The surface this nanobody covers, on a response regulatory domain-containing protein from Alphaproteobacteria, spans one face of a helix, the neighbouring strands and nearby loops. It mixes hydrophobic side chains with charged ones and exposed backbone.

The target sequence: MSPDPVERAPTDRRHKIIMAVDDQAETLLLIQSFVESAGYAFIGARRGREAVTLTDRMVPRLILLDVQMPLIDGFETCRLLRTNPALKSVPIAFLTARKTAEDVTQGLSAGGNDFIVKPFDPDKLLERIDYWVNRRSR

The starting nanobody: QVQLVESGGGLVQAGDSLRLSCAASGRTSSTQIYGWFRQAPGKERERVASILGSGSATDYADSVKGRFTISRDNAKRTLYLQMNTLKPEDTAVYYCAAFAPLEGDYWGQGTQVTVSS

Folding the sequences together gives this model.
């Protein structure tokens, strides 16, 4: 018997905020469409510094963070985010065109939790989002 | 642009309730977050509560969880902060704010809340 998604209690996605940080507006709009149609709330940022500022104002349940961004990149952004105590246990999943061993080492060192390869399969992206959003930390 | 005007502050006793209002005028679809912040004398401004512009999610500082409720009446363009079980530590100037990351931050002038022991 395969998974029974219809008969499991629905994931409670209401009021859970997914933040995406990506310098490409098209990517943000796409992620927004995926997560909102699945019932999540959404915040978007187009720069690492904007993400830092927004998280001071509202704490997301999960951050999807593009690695390659101008000014400060995703790894540096992640380090900055982790200096905020309110974000200590918030999962951060990097978005990357490829997942090299060096990128994984760098991302884990910066305090990241996961890597998701672009371009996204919508169903797989939502599975990773659901996993992190529902994971109990401490 | 967004203009914000707070009202409803005052002097109350510990244990009392108070509701702050913030009338928003002007509108921008780029506003992602509305919030209430407070600043006590000699302290930095701190976040109290936030709500998405859509109204779909809220967030609270730990010190006010379970006592304060942020809400928004879209028809009246009004942001509220319901403050229950007030403590002297809640004494501060309370500010309403609207955040549009690429356009800037908008702040009200503040309303004083004083909670006597």
């Amino acid at each position: 018997m395969s998974p029974d998604p219809v008969e499991r209690a629905p994931t409670d996605r209401r009021h859970k905020i997914i933040m995406a940080v990506d310098d490409q507006a098209e990517t943000l709009l796409l992620i927004q469409s995926f997560v909102e149609s699945a019932g999540y709330a959404f915040i978007g940022a187009r720069r690492g510094r904007e993400a830092v500022t927004l998280t001071d104002r509202m704490v997301p349940r999960l951050i999807l963070l593009d690695v390659q961004m101008p000014l400060i990149d995703g790894f540096e952004t992640c380090r900055l985010l982790r200096t905020n105590p309110a974000l200590k246990s918030v999962p951060i999943a990097f978005l990357t065109a490829r997942k090299t061993a060096e990128d994984v080492t760098q991302g884990l060192s910066a305090g990241g939790n996961d890597f998701i390869v672009k371009p996204f399969d919508p169903d797989k992206l939502l599975e990773r989002i659901d996993y992190w959003v529902n994971r109990r930390s401490r | 642009q967004v203009q914000l005007v707070e009202s409803g502050g005052g002097l109350v006793q510990a244990g009392d309730s108070l509701r702050l209002s913030c009338a928003a005028s002007g509108r921008t679809s780029s506003t992602q977050i509305y919030g209430w912040f407070r600043q006590a004398p000699g302290k930095e401004r701190e976040r109290v509560a936030s709500i998405l512009g859509s109204g779909s999610a809220t967030d609270y500082a730990d010190s006010v969880k379970g006592r304060f409720t942020i809400s928004r009446d879209n028809a009246k363009r009004t942001l509220y902060l319901q403050m229950n079980t007030l403590k002297p530590e809640d004494t501060a100037v309370y500010y309403c704010a609207a955040f549009a990351p690429l356009e800037g931050d908008y702040w009200g002038q503040g309303t004083q809340v004083t909670v006597s022991s």

Numbering is sequential along each chain, rather than by an antibody scheme, and every substitution is in the binder. All structures and outcomes here come from computation, with no affinity measured.

What does Asp59→Ser/Phe99→Leu do to the strength of the starting complex?

Prediction: Weakens it. Asp59, in CDR2, rests against target Met58 and hydrogen-bonds to the backbone of target Val59; serine loses that bond. In CDR3, Leu99 keeps phenylalanine's contact with target Arg57 and adds Thr53 and Leu54. The lost bond may outweigh those gains, though either substitution could be responsible.

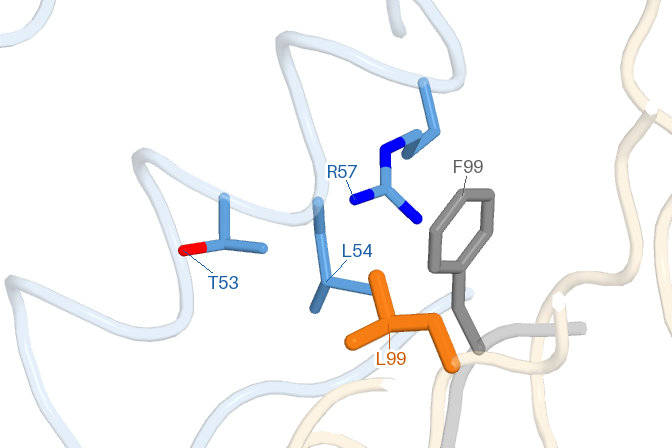
Phe99→Leu, with the old side chain gray, the new one orange, and target Thr53, Leu54 and Arg57 blue. In every panel, a dashed line is a polar contact in that particular model; a bond that most other predictions lack is treated as absent in the text.

How is the thermodynamic favourability of binding affected by Gln32→Leu/Ser56→Lys/Asp105→Leu?

Prediction: It goes down sharply. Gln32 in CDR1 and Ser56 in CDR2 originally hydrogen-bond to target Gly44 and His15, respectively, while Asp105 in CDR3 forms a salt bridge with target Arg57. Leucine cannot supply that charge, but the variant cannot be placed reliably, so the cause is uncertain.

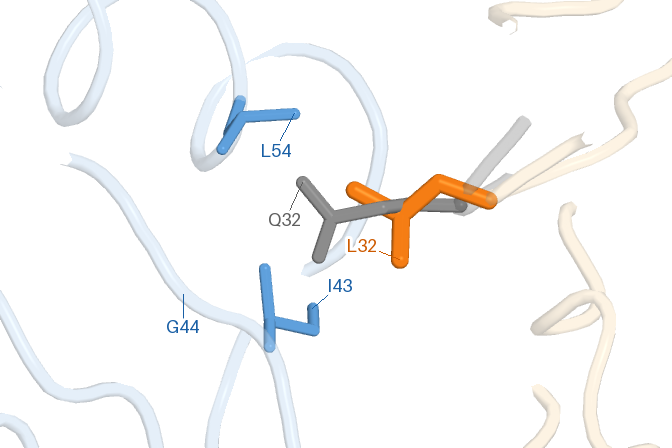
Gln32→Leu, overlaid on the earlier pose, with target Ile43, Gly44 and Leu54.

Is Asp59→Trp harmful or helpful to the complex?

Prediction: Very harmful. This substitution alone leaves no dependable binding arrangement. A bulky indole probably fits poorly where the small, polar aspartate meets target Met58 and Val59.

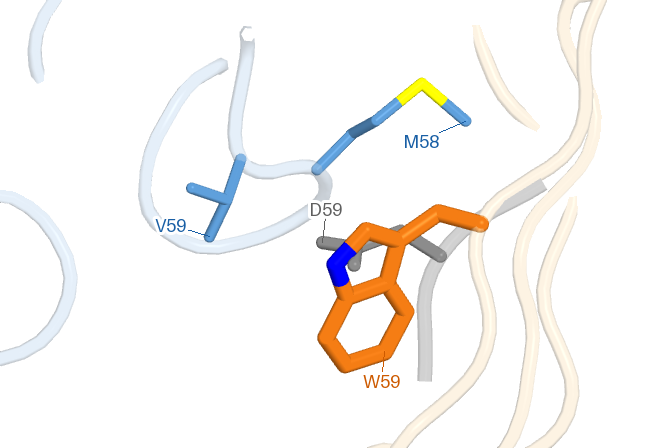
Asp59→Trp beside target Met58 and Val59.

What does Gln32→Val/Leu102→Ala do to the strength of the complex?

Prediction: Strengthens it, and this variant becomes the running best. Val32 gives up the hydrogen bond to target Gly44 and only grazes Ile43 and Leu54. Ala102, in CDR3, loses leucine's contact with target Glu50. These losses do not explain the gain, but suggest that neither contact is essential.

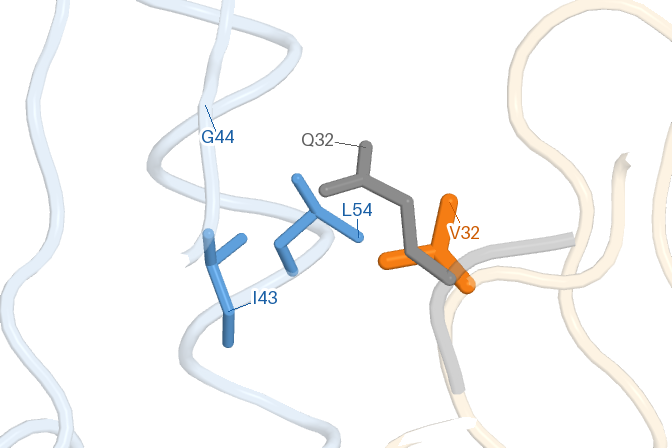
Gln32→Val beside target Ile43, Gly44 and Leu54.

How does the favourability of binding respond to Ile33→Leu/Phe99→Met?

Prediction: It goes down. Leu33, in CDR1, keeps target Met58 and adds Arg57, while Met99 reaches target Leu54 as well as Arg57. However, binder Ser50 and Leu52 both stop packing against target Met58, so the new contacts may come at CDR2's expense.

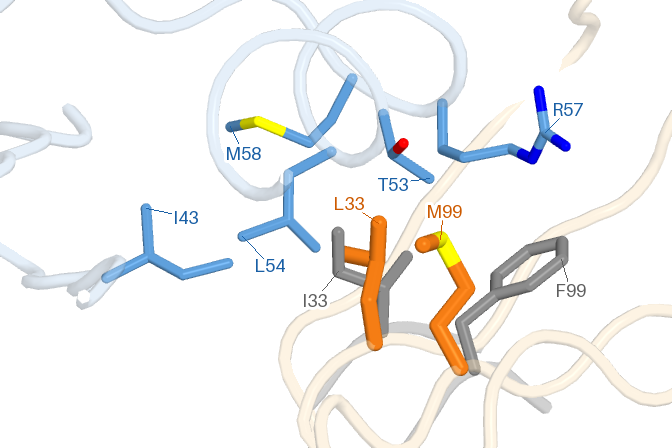
Ile33→Leu/Phe99→Met with target Ile43, Thr53, Leu54, Arg57 and Met58.

Does Ser56→Asn/Thr58→Asp/Asp59→Leu help or harm the complex?

Prediction: Harms it greatly, leaving its geometry uncertain. In the running best, binder Ser56 and Thr58 only brush the target, whereas Asp59 bonds to the backbone of target Val59. Leucine's side chain cannot do so, making it a plausible suspect.

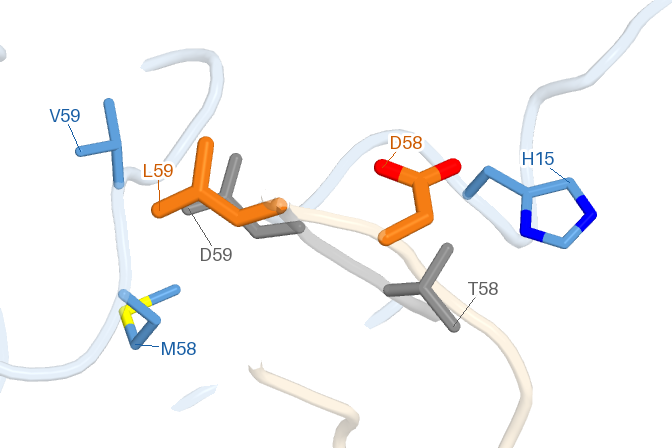
Thr58→Asp/Asp59→Leu with target His15, Met58 and Val59.

What happens to the strength of the complex with Leu52→Asn/Phe99→Leu/Pro101→Arg?

Prediction: It falls steeply, and the nanobody shifts. Asn52 loses leucine's hydrophobic contacts with target Ile43 and Met58, and Leu99 leaves target Arg57. Where Pro101 in CDR3 lies against target Glu50 and Leu54, Arg101 instead meets target Arg49 and Asn84 and forms a salt bridge with Asp56. These new partners apparently cannot compensate.

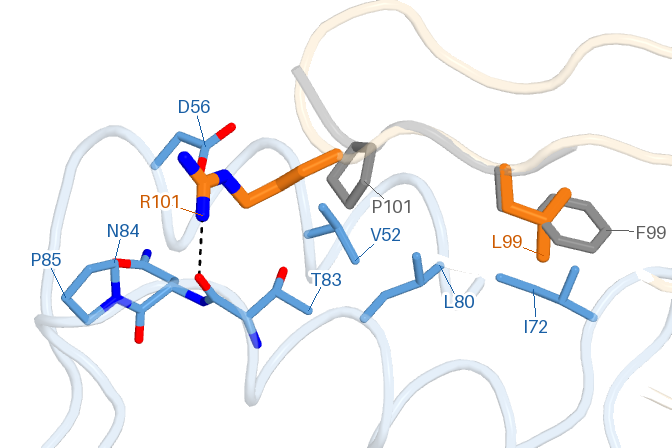
Phe99→Leu/Pro101→Arg, the old binder overlaid on the new pose, with target Val52, Asp56, Ile72, Leu80, Thr83, Asn84 and Pro85.

How is the favourability of binding affected by Phe99→Ala?

Prediction: It drops a long way. Phenylalanine lies against target Arg57, while alanine scarcely reaches it or Leu54. An aromatic ring offers arginine a broad, flat surface, which a methyl group probably cannot replace.

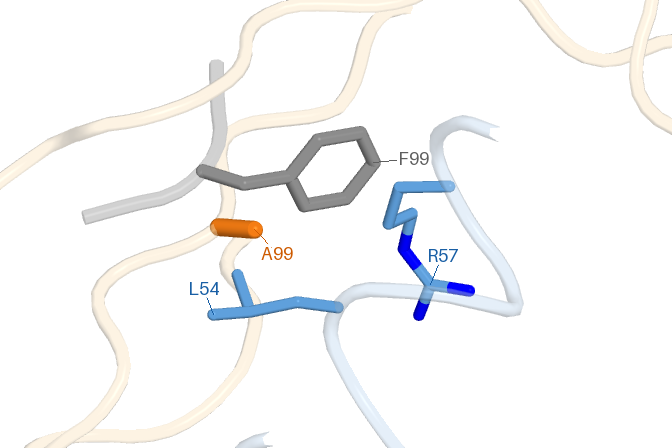
Phe99→Ala beside target Leu54 and Arg57.

Is Ile33→Ala/Pro101→Ile/Asp105→Lys harmful or helpful?

Prediction: Very harmful, with no trustworthy placement of the binder. Alanine shortens the side chain that meets target Met58, isoleucine replaces the proline against the helix, and lysine reverses the charge paired with target Arg57. Repulsion is a reasonable guess, but the three effects cannot be separated.

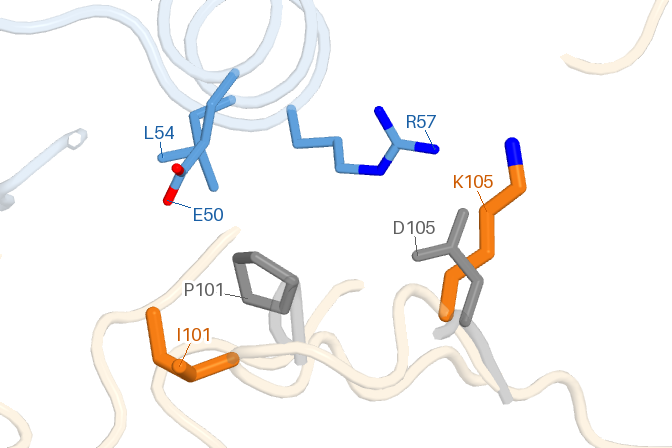
Pro101→Ile/Asp105→Lys, overlaid on the earlier pose, with target Glu50, Leu54 and Arg57.

What does Ile51→Val/Leu52→Val/Asp59→Val do to the strength of the complex?

Prediction: Weakens it greatly, and no clear binding mode emerges. Binder Ile51 has little contact to lose, but Leu52 covers target Ile43 and Met58. A shorter side chain there, along with the loss of aspartate's hydrogen bonding, may loosen CDR2's hold.

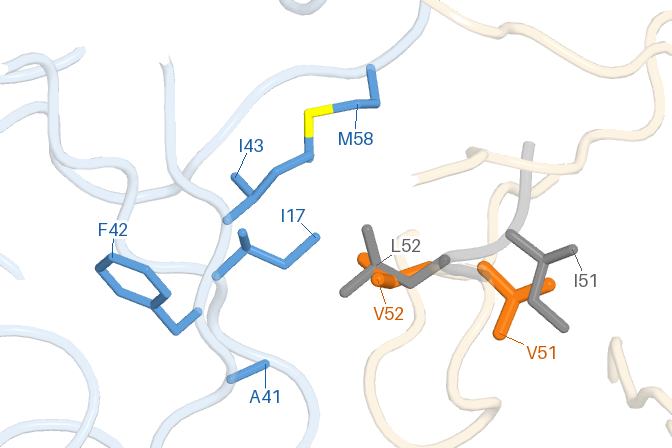
Ile51→Val/Leu52→Val with target Ile17, Ala41, Phe42, Ile43 and Met58.

How does Ser50→Ile affect the thermodynamic favourability of binding?

Prediction: It goes down sharply. Isoleucine still meets target Met58 but loses serine's hydrogen bond to the backbone of target Arg57. Binder Leu52 trades target Ile43 and Met58 for Ile17, and framework Arg47 loses target Arg57. This CDR2 site seems to need something small and polar.

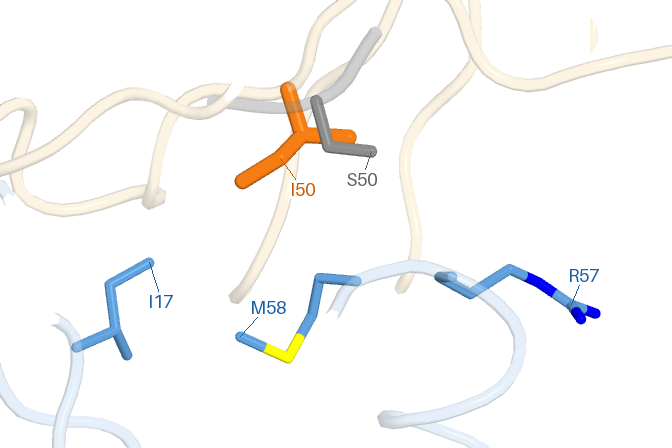
Ser50→Ile with target Ile17, Arg57 and Met58.

Is Ile51→Phe/Ser56→Tyr/Phe99→Met harmful or helpful to the complex?

Prediction: Harmful. Phe51, like isoleucine, only skims target Met58. Tyr56 firms up contact with target Arg14 and His15, and Met99 adds target Thr53 and Leu54 to Arg57. Meanwhile, binder Ser50 loses its packing with target Met58, as does Pro101 with target Glu50. Those losses, or the missing ring at 99, may outweigh the additions.

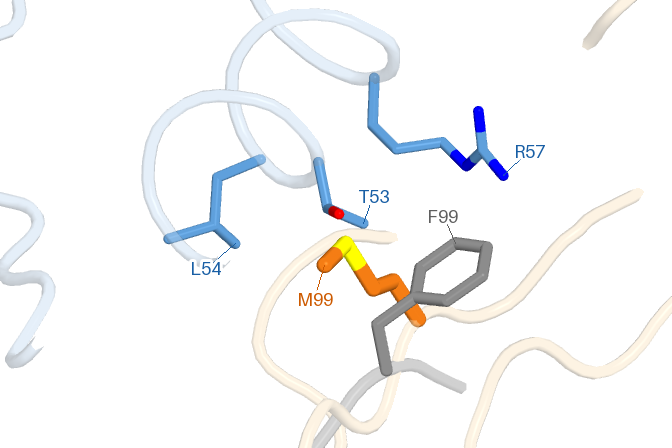
Phe99→Met beside target Thr53, Leu54 and Arg57.

What does Ala57→Gly do to the strength of the complex?

Prediction: Strengthens it, and Gly57 joins Val32 and Ala102 in the running best. Alanine's packing against target His15 and Ile17 fades to a light touch, but neighbouring binder Thr58 gains a backbone-to-backbone hydrogen bond with target His15. Binder Ile33 also gains target Ile43, and Leu52 exchanges target Met58 for Ile17, while Pro101 loses target Glu50. Removing the methyl group plausibly lets CDR2 settle against the target's main chain.

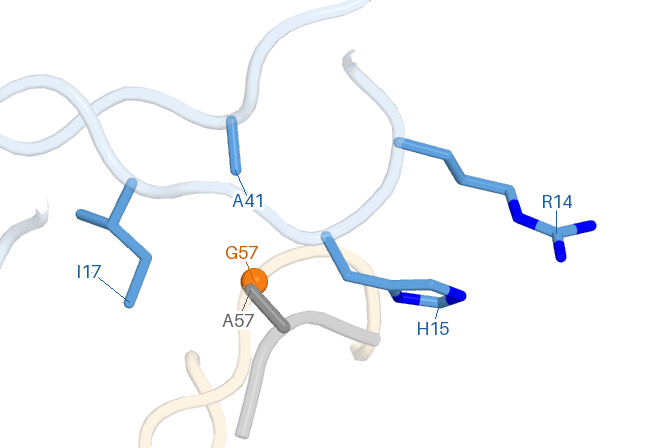
Ala57→Gly with target Arg14, His15, Ile17 and Ala41.

How is the favourability of binding affected by Ile33→Thr/Thr58→His/Asp59→Ile?

Prediction: It falls greatly, and the binder's position becomes uncertain. Threonine brings polarity where Ile33 meets target Ile43, Arg57 and Met58. Histidine replaces the residue bonded to target His15, and isoleucine cannot reproduce aspartate's bond to target Val59. Any of these could contribute.

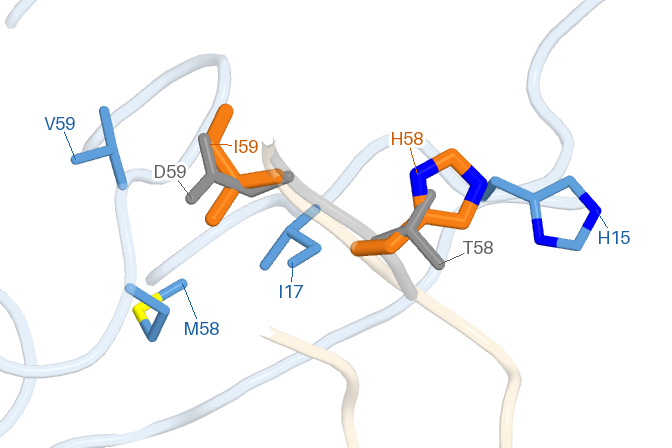
Thr58→His/Asp59→Ile, overlaid on the earlier pose, with target His15, Ile17, Met58 and Val59.

Does Val32→Ile/Ala102→Gly/Glu103→Asp help or harm the complex?

Prediction: Neither; it is roughly neutral, and the running best stands. None of the three replaced residues holds a steady contact, and afterwards only Ile32 brushes target Ile43 and Leu54. Conservative changes at the margin appear to matter little.

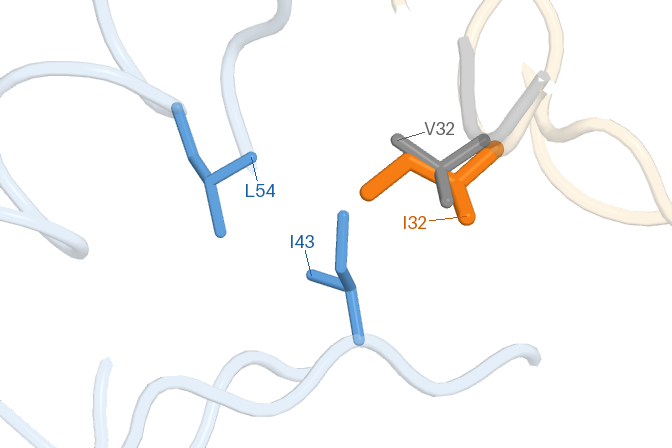
Val32→Ile beside target Ile43 and Leu54.

What does Val32→Gln/Gly55→Ser/Pro101→Ile do to the strength of the complex?

Prediction: Strengthens it, and all three substitutions are kept. Beforehand, none of these positions engages the target steadily. Now Ile101 lies against target Glu50, Thr53 and Leu54, while Gln32 grazes target Leu54 and Ser55, in CDR2, grazes target Ala41. Binder Ser56 also gains packing with target Arg14. Isoleucine's hydrophobic reach along the helix is a likely contributor, although no variant isolates it.

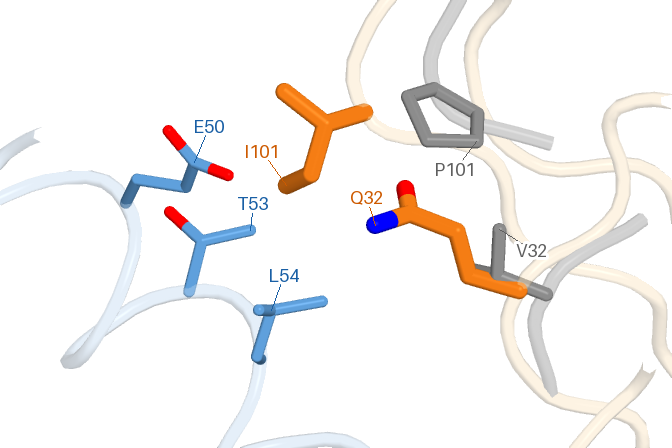
Val32→Gln/Pro101→Ile with target Glu50, Thr53 and Leu54.

This variant is the overall best and is predicted to bind far better than the start. With position 32 back to glutamine, it carries Gly55→Ser/Ala57→Gly/Pro101→Ile/Leu102→Ala.

Its sequence: QVQLVESGGGLVQAGDSLRLSCAASGRTSSTQIYGWFRQAPGKERERVASILGSSSGTDYADSVKGRFTISRDNAKRTLYLQMNTLKPEDTAVYYCAAFAIAEGDYWGQGTQVTVSS

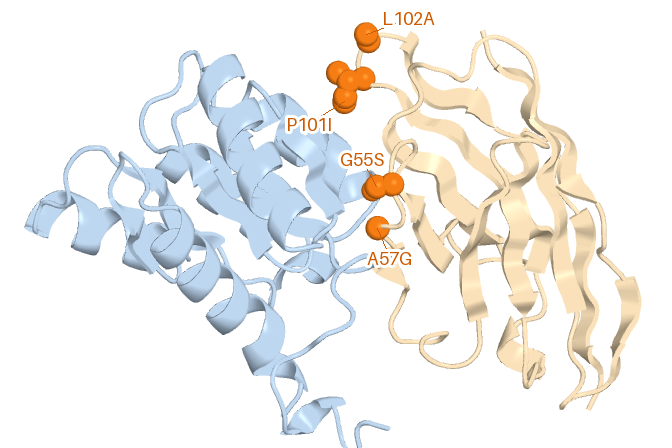
The final complex, with the target pale blue, the binder pale orange, and side chains that differ from the start as orange spheres.

So what does this target want from a binder? Around target Arg57, the predictions favour an aromatic Phe99, an acidic Asp105 and a small, hydrogen-bonding Ser50. They favour aliphatic side chains at binder positions 33, 52 and 101, which together cover target Ile17, Ile43, Leu54 and Met58. In CDR2, they favour Asp59 for its bond to target Val59, and glycine at 57, where the backbones of Gly57 and Thr58 pair with those of target Arg14 and His15.

The clearest things to avoid, each tested alone, are tryptophan at 59, isoleucine at 50 and alanine at 99. Every variant that replaces Ile33, Leu52 or Asp105 also fares worse, though always alongside other substitutions. Overall, the predictions favour adding packing along the helix while keeping CDR2's hydrogen bonds intact.